Picture a phenylalanine on a loop of a protein, with two loops of an antibody's light chain pressed against it and lysines and arginines nearby. That protein is our target, a PemK/MazF family toxin from a type II toxin-antitoxin system of Cetobacterium sp., and our binder is an antibody Fv.

The target: MPMLKGEVWLAEFPFEEDPNQSKIRPVVILDNGNLEHLKVLSVKITSKFARDEYDVPLLYWQQAKLRFPSIARTSKFMYLPKSVFKYRLGDLHDDDMKLLETKFMEFIMNSNK

The starting design: VH: QVQLVQSGAEVKKPGSSVKVSCKASGGSISNLRISWVRQAPGQGLEWMGWIDAFIGYKNYAQKFQGRVIITADESSNTAYMELNSLKSEDTAVYYCAKDLVYTEDGIPGPSNGALDIWGQGTMVTVSS VL: DIVLTQTPLSLPVSLGDQASISCRSSQSLVDEDDDNYVHWYLQKPGQSPKLLIYKTSNRASGVPDRFSGSGSGTDFTLKISRVEAEDLGVYFCSQETLTLKITFGAGTKLELK

Modelled complex:
């Protein structure tokens, strides 16, 4: 089952404060490259308000089959095993995906400073 | 305001199945998440599962996994709960209920499982 | 599964008393995006449950202000400032957090002495 960049899924996403616990929430796949064929790079999606410049409002959230207005929190990413992906919702609009990738890269570069 | 009206009481024999309907009015069922909750006589509330009717995603309580089937039919605006292999301990009132949609600063969001509108309940009696 | 423990299971009162009902969850579900939330219901004899309090402290539509909810972490409380006859019945707490599964407390029967 291919899990491709831009796909939006419900997946078990670990708590930052206690990684032994997780919550099922929407995520978007950023990369299904050769990092490890059993894991994919994923970004958390939430219906909470944006907190900082790395939170990306998803303008076309309905097309991605999200039920509520949502943001992608690019600072909250993980390599997730495919086994925690529970249900495919849809695909992010290309414009949302472009901005998400830009902000993710900005976050990564600023975190290395 | 959304209303939920359930099918009538049923008397069933052990080993049979029951399918309870929950018809929504005042709103489209595809905008709702519908939970099924049962209550045995003199007992508390027991969540069985829910369906998000828009995407068809379902979640079941572990106790009912394999015996319960929750579905939604958009064309009839109705959700269903089917419970198979009935036993006498399945005698209960079965409720459907929908999630509250709350608004934060004018933006709708999930209520995290708050059930604001309930059906009237359907008594299912399992006896030989 | 998250277990909700309600105390007391039976609460005898006189009309006009203050009443306090506790709901304790088996684990804290504080995520940086979300807090633990508990919801409260009243079920009067022969009726469907009625939502009183959602997301810990918000009164549902039509619920009198003598009802208040509070709590965080694992400990949550429903208070009734002055019990009226219409408040008698069974109170349930509920939650949905980790696996998108709802659980209920066992209930607290508020009844006349």
């Amino acid at each position: 089952m291919p899990m491709l960049k831009g796909e939006v899924w419900l997946a078990e996403f670990p708590f930052e404060e206690d990684p032994n616990q997780s919550k099922i929430r929407p995520v978007v796949i950023l990369d299904n490259g050769n990092l490890e064929h059993l894991k994919v790079l994923s970004v958390k999606i939430t219906s909470k308000f944006a907190r900082d410049e790395y939170d990306v409002p998803l303008l076309y959230w309905q097309q991605a089959k999200l039920r509520f207005p949502s943001i992608a929190r690019t600072s909250k990413f993980m390599y997730l095993p495919k086994s925690v992906f529970k249900y495919r919702l849809g695909d992010l609009h290309d414009d949302d995906m472009k901005l998400l990738e830009t902000k993710f890269m900005e976050f990564i570069m600023n975190s290395n400073k | 305001q959304v209303q939920l009206v359930q099918s009538g009481a049923e008397v069933k024999k052990p080993g049979s199945s029951v399918k309870v309907s929950c018809k929504a009015s005042g709103g489209s069922i595809s905008n709702l998440r519908i939970s099924w909750v049962r209550q045995a006589p003199g007992q508390g509330l027991e969540w069985m599962g829910w369906i998000d009717a828009f995407i068809g995603y379902k979640n079941y309580a572990q106790k009912f996994q394999g015996r319960v089937i929750i579905t939604a039919d958009e064309s009839s605006n109705t959700a269903y709960m089917e419970l198979n292999s009935l036993k006498s301990e399945d005698t209960a009132v079965y409720y459907c209920a929908k999630d509250l949609v709350y608004t934060e600063d004018g933006i709708p969001g999930p209520s995290n499982g708050a059930l604001d509108i309930w059906g009237q309940g359907t008594m299912v009696t399992v006896s030989s | 599964d998250i277990v909700l423990t309600q105390t007391p299971l039976s609460l005898p009162v006189s009309l006009g008393d203050q009443a306090s009902i506790s709901c304790r969850s088996s684990q804290s579900l504080v995520d940086e995006d979300d807090d633990n939330y508990v919801h409260w219901y009243l079920q009067k004899p022969g009726q469907s449950p009625k939502l009183l309090i959602y997301k810990t402290s918000n009164r549902a539509s039509g619920v009198p202000d003598r009802f208040s909810g509070s709590g965080s972490g694992t400990d949550f409380t429903l208070k009734i400032s002055r019990v009226e006859a219409e408040d008698l019945g069974v109170y349930f707490c509920s939650q949905e957090t980790l696996t998108l599964k709802i659980t209920f407390g066992a209930g607290t029967k508020l009844e006349l002495k």

Every structure and binding outcome here is a prediction, with no affinity measurement behind it. Binder residues carry H: or L: for the heavy or light chain, target residues have no prefix, and numbering is sequential along each chain. We compare each trial with the running best, initially the starting design.

## Trial 1: CDR-H3

We begin with H:I107F and H:P108V, and the variant is predicted to bind more weakly. The isoleucine rested on F49 and P69; the bulkier phenylalanine holds only F49. The valine gains packing on F68, but the light chain loses salt bridges to K76 and R25. We keep the starting design.

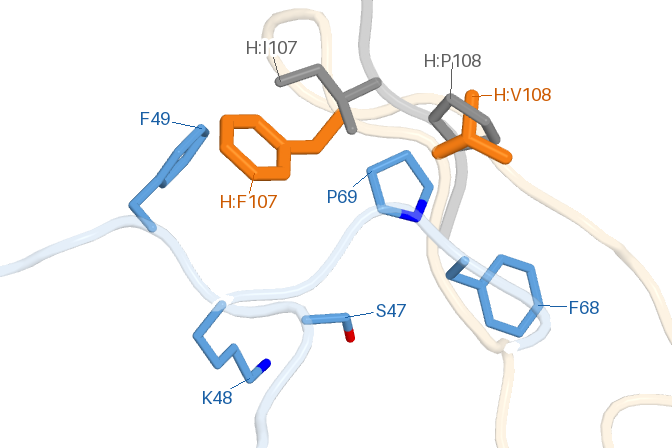
H:I107F and H:P108V near F49, F68 and P69, with old side chains gray, new ones orange and target residues blue. Here and below, any dashes link polar atoms that lie close in one sampled model; the discussion ignores those that don't recur across predictions.

## Trial 2: CDR-L1

With L:D31Q and L:E32W, predicted binding is much weaker. The aspartate paired with R25 and K44, and the glutamate with K76. The variant cannot be placed confidently, so its contacts are unknown, but removing two acids from this basic patch is a plausible cause.

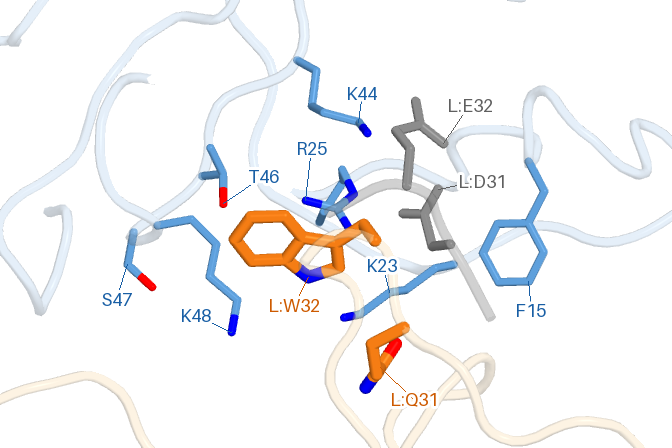
L:D31Q and L:E32W laid onto the earlier design's pose, near F15, R25 and K44.

## Trial 3: CDR-H2 and CDR-L1

The pair H:F54D and L:D33Y is also predicted to bind far more weakly. H:F54 lay against K65, while L:D33 formed salt bridges with K44, R51 and R73, which tyrosine cannot make. Again there is no reliable pose, and either substitution could be responsible.

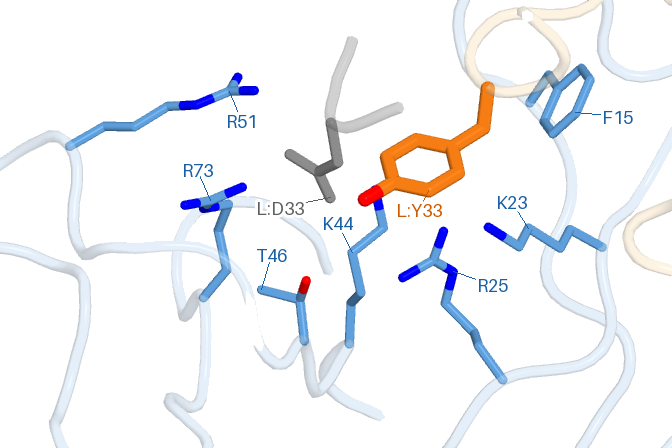
L:D33Y laid onto the earlier design's pose, near K44, R51 and R73.

## Trial 4: CDR-H3

Next come H:E104N and H:G109M, and this design is predicted to bind more tightly. Asparagine packs on F49 as glutamate did, and methionine only grazes S47 and F68. The gains are next door: H:V101 meets F68, H:P108 meets P69 and H:P110 meets S47, suggesting a better-seated loop. This becomes the running best.

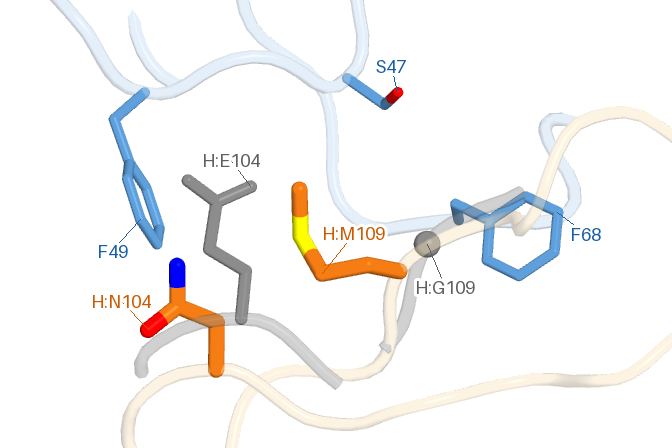
H:E104N and H:G109M beside S47, F49 and F68.

## Trial 5: CDR-H3 and CDR-L1

Add H:I107V and L:L29W, and the model predicts much tighter binding. Valine keeps both F49 and P69. Tryptophan takes over from leucine against F15, where its broad ring may fit better. Nearby, L:S28 gains a backbone hydrogen bond to Q21, and L:D33 packs against K44 and T46. We carry both substitutions forward.

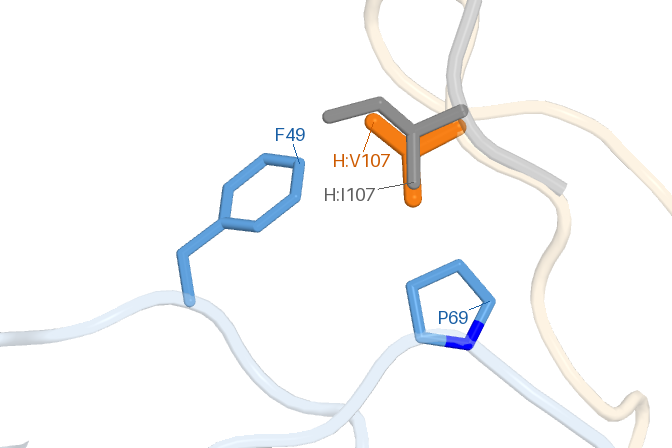
H:I107V beside F49 and P69.

## Trial 6: CDR-L1 and CDR-L3

Together, L:W29Y, L:D33L and L:L98I are predicted to bind much more weakly. Tyrosine keeps F15 and adds D18 and Q21. But leucine at L:33 makes no lasting contact, giving up salt bridges to K44 and R73. Isoleucine at L:98 retains only F15, losing Q21, S22, K23 and the backbone hydrogen bond with I24. Those losses probably outweigh the tyrosine's gains.

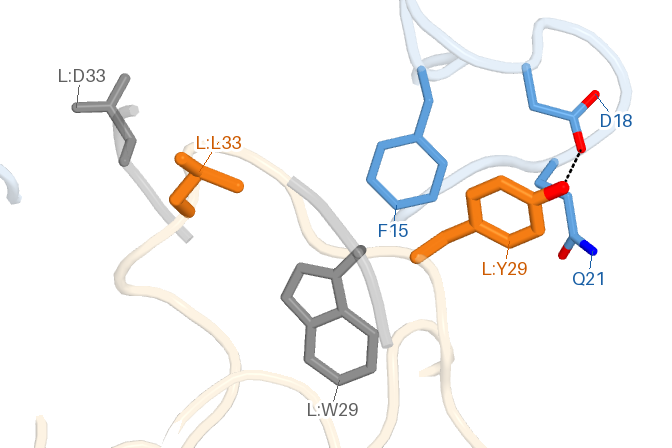
L:D33L and L:W29Y, with the old binder laid onto the new pose and F15, D18 and Q21 drawn.

## Trial 7: CDR-H1 and CDR-H3

For H:L32M with H:P110T, the prediction is weaker binding. H:32 goes from brushing R67 to no stable contact. The proline sat against S47 and F68, whereas threonine only skims R67 and F68, and H:V107 leaves F49. Proline's rigid ring may help hold this loop in place.

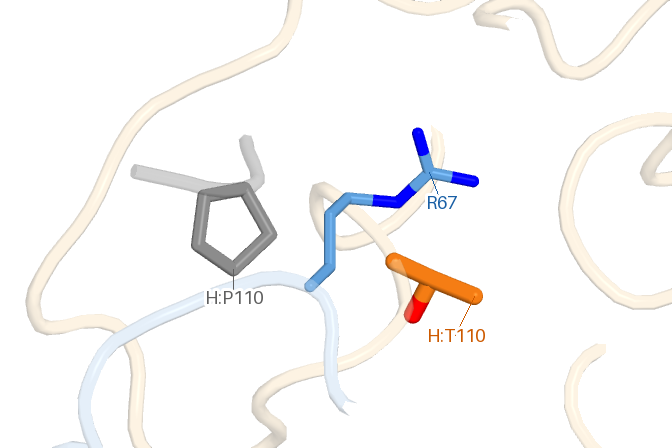
H:P110T near R67, with the old binder laid onto the new pose.

## Trial 8: CDR-H1, CDR-H2 and CDR-L3

Now we make H:N31I, H:I55T and L:T99L, and predicted binding tightens. H:31 and H:55 keep their hydrogen bonds to R67 and Y87; these involve backbone, which may explain why they survive. Threonine stays against L89 but gives up packing on Y87. The longer leucine at L:99 adds E12 to the existing I24 contact, a possible source of the gain. All three join the running best.

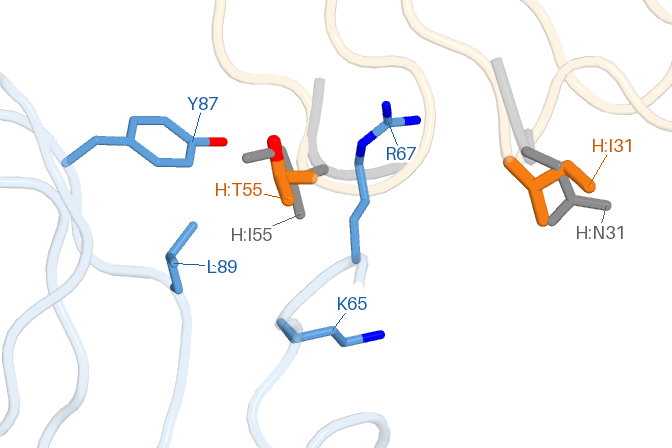
H:I55T and H:N31I near R67, Y87 and L89.

## Trial 9: CDR-H3 and CDR-L1

The variant with H:P110W and L:D31V is predicted to bind far more weakly. Valine still touches F15 but cannot keep the aspartate's salt bridge to K44. Tryptophan retains F68 and trades S47 for R67, while its neighbours lose packing on F49 and P69, as though its bulk displaces the loop.

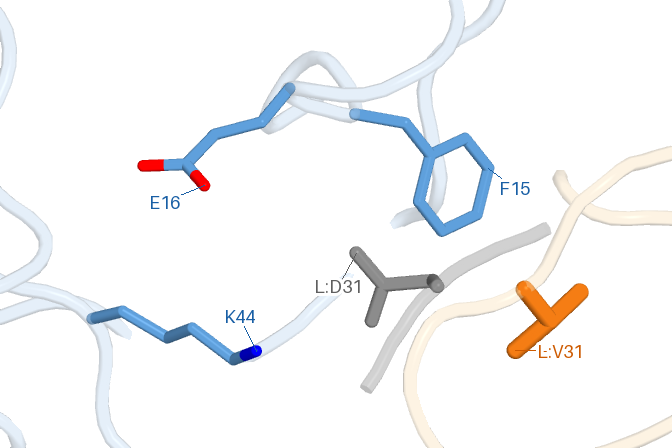
L:D31V beside F15, E16 and K44.

## Trial 10: CDR-H2 and CDR-L1

Substituting H:F54H and L:W29L gives much weaker predicted binding. Phenylalanine spanned K65, L66 and R67; the smaller, more polar histidine reaches only K65. Leucine loses the tryptophan's hold on F15, and hydrogen bonds to R67 and Q21 disappear. Both positions seem to suit a large, greasy ring.

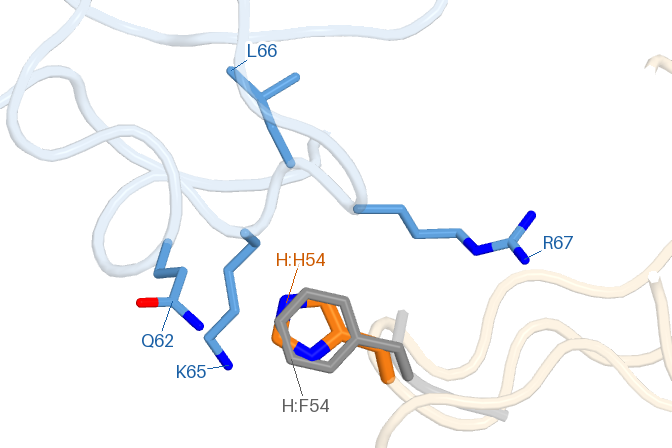
H:F54H beside K65, L66 and R67.

## Trial 11: CDR-H3 and CDR-L1

Here we combine H:V107Y, H:P110M and L:D34E, which are predicted to bind much more weakly. Glutamate preserves the aspartate's contacts, including salt bridges to K23 and R25, so suspicion falls on CDR-H3. Tyrosine keeps F49 but loses P69, just as phenylalanine did, and methionine exchanges S47 for R67.

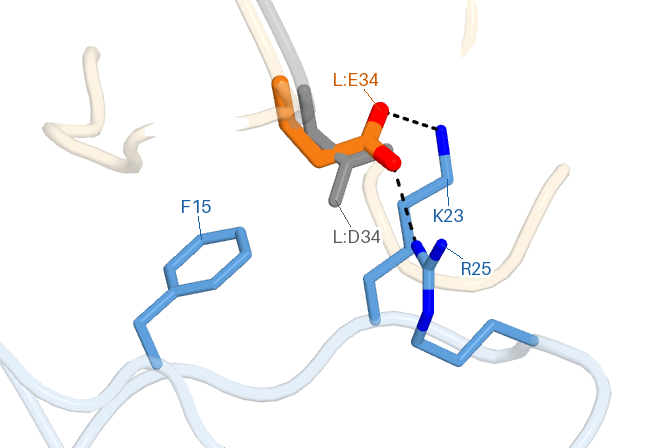
L:D34E beside F15, K23 and R25.

## Trial 12: CDR-H2 and CDR-H3

H:G56E and H:P110R also yield far weaker predicted binding. H:56 hardly meets Y87 before or after. Arginine stays on F68 and forms a hydrogen bond to S47, where proline packed. The contacts do not explain so large a drop, though replacing glycine and proline can alter a loop's preferred shape.

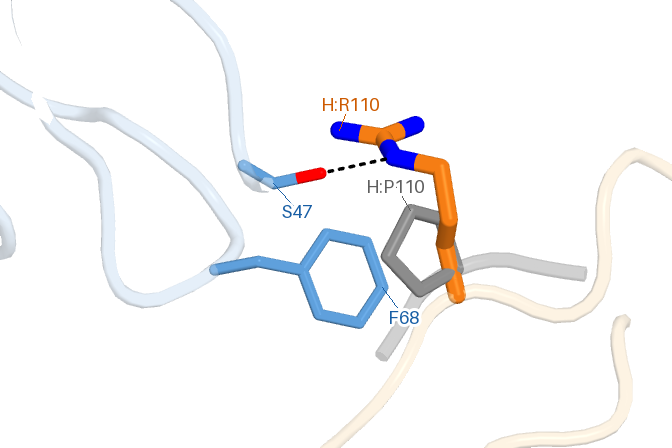
H:P110R beside S47 and F68.

## Trial 13: CDR-H2 and CDR-L1

With H:Y57V and L:D33E, the design is predicted to bind more weakly. Valine still contacts L10 and Y87, although H:T55 loses its hydrogen bond to Y87. Glutamate keeps the salt bridges to K44, R51 and R73 but sheds packing on K44, T46 and K48, and L:D31 loses its bridge to K44. Length may matter here as well as charge.

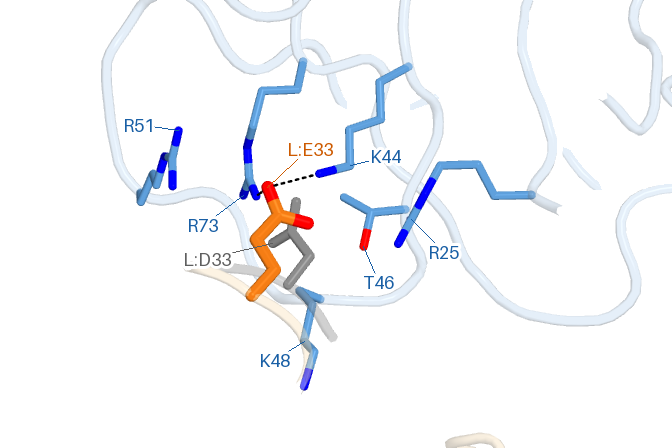
L:D33E among K44, T46, K48, R51 and R73.

## Trial 14: CDR-H2

Take H:D52A and H:Y57R, and predicted binding is much weaker. Arginine packs on L10 and Y87 as tyrosine did, but alanine cannot form the aspartate's salt bridge with R67. H:I31 and H:F54 lose R67 too, which suggests that the bridge positions it for them.

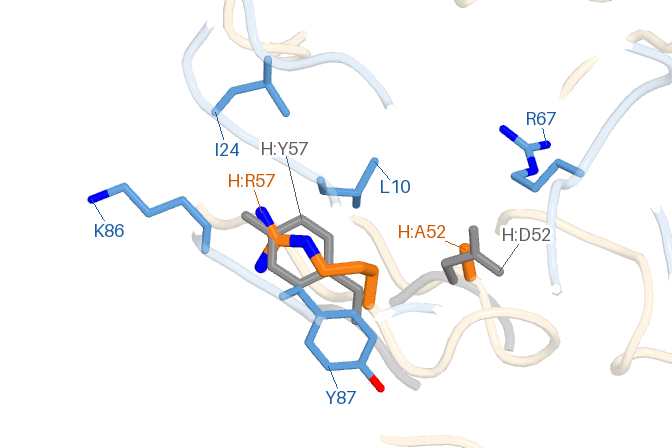
H:Y57R and H:D52A near L10, R67 and Y87.

## Trial 15: CDR-H1, CDR-H2 and CDR-L3

The set H:I31N, H:T55S and L:L98G is predicted to bind more weakly. Asparagine loses the R67 hydrogen bond, although it made that bond in the starting design. Serine keeps the bond to Y87 but lets go of L89. Glycine preserves the backbone bond with I24, yet has no side chain to replace leucine against F15, Q21, S22 and K23.

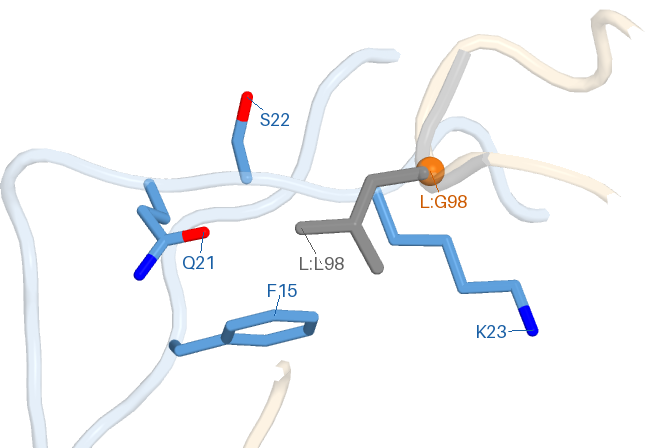
L:L98G beside F15, Q21, S22 and K23.

## Trial 16: CDR-H3, CDR-L1 and CDR-L3

For H:M109F, L:W29L and L:L98G, the model predicts far weaker binding. Phenylalanine reaches F49, which methionine did not, but H:N104 and H:V107 lose it. Both light-chain substitutions give up packing on F15, leaving L:98 only its backbone bond with I24. Uncovering F15 at both positions is probably costly.

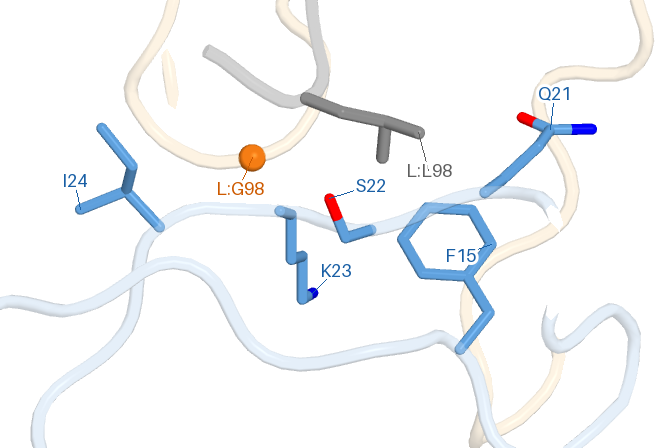
L:L98G beside F15, Q21, S22, K23 and I24.

## Trial 17: CDR-H3 and CDR-L1

With H:M109S and L:E32D, predicted binding is about the same. Serine, like methionine, only grazes F68. Aspartate keeps the salt bridge and backbone hydrogen bond to R51, though it loses K76 and sits near the like-charged E17. These changes appear tolerable together, and the running best stays.

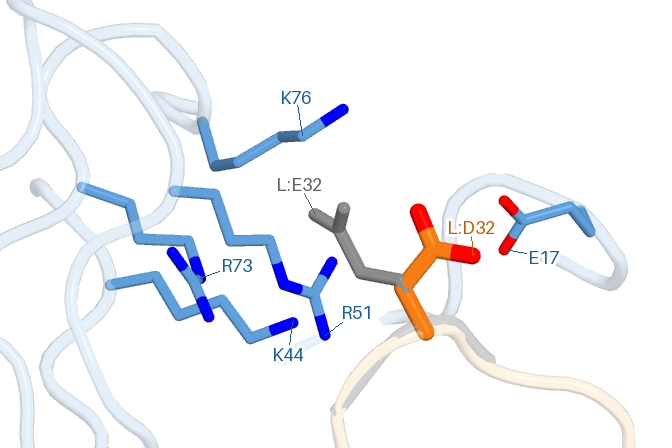
L:E32D near E17, R51 and K76.

## What the target wants

The overall best is the design from trial 8, carrying H:N31I, H:I55T, H:E104N, H:I107V, H:G109M, L:L29W and L:T99L. It is predicted to bind much more tightly than the start, with a confidently modelled interface.

Its sequences: VH: QVQLVQSGAEVKKPGSSVKVSCKASGGSISILRISWVRQAPGQGLEWMGWIDAFTGYKNYAQKFQGRVIITADESSNTAYMELNSLKSEDTAVYYCAKDLVYTNDGVPMPSNGALDIWGQGTMVTVSS VL: DIVLTQTPLSLPVSLGDQASISCRSSQSWVDEDDDNYVHWYLQKPGQSPKLLIYKTSNRASGVPDRFSGSGSGTDFTLKISRVEAEDLGVYFCSQETLLLKITFGAGTKLELK

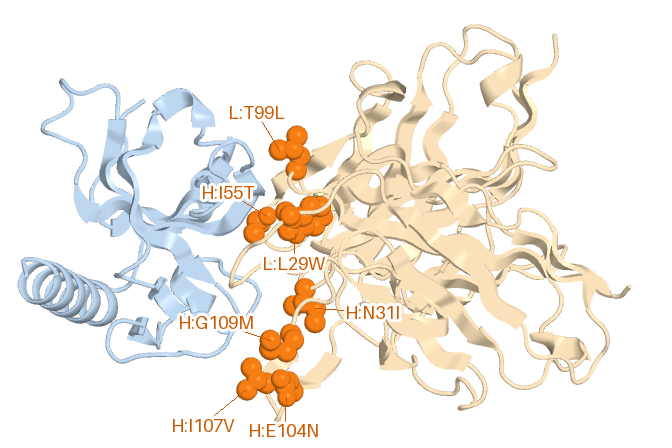
The whole final complex, with the target pale blue, the binder pale orange and side chains that differ from the start as orange spheres.

Since substitutions always came in groups, what we learn about single positions is inference. The predictions favor an acidic CDR-L1 facing K23, R25, K44, K48, R51 and R73, especially aspartate at L:31 and L:33; L:32 seems to accept either acid. Around F15 they favor tryptophan at L:29 and leucine at L:98, with leucines at L:99 and L:100 covering I24.

On the heavy chain, they favor aspartate at H:52 to pair with R67, phenylalanine at H:54 along K65 to R67, and tyrosine at H:57 over L10 and Y87. F49, F68 and P69 appear to suit compact side chains, notably valine at H:107 and proline at H:110. The things to avoid are removing acids that meet the target's basic residues, thinning the packing on F15, putting aromatic rings at H:107 and replacing the proline at H:110.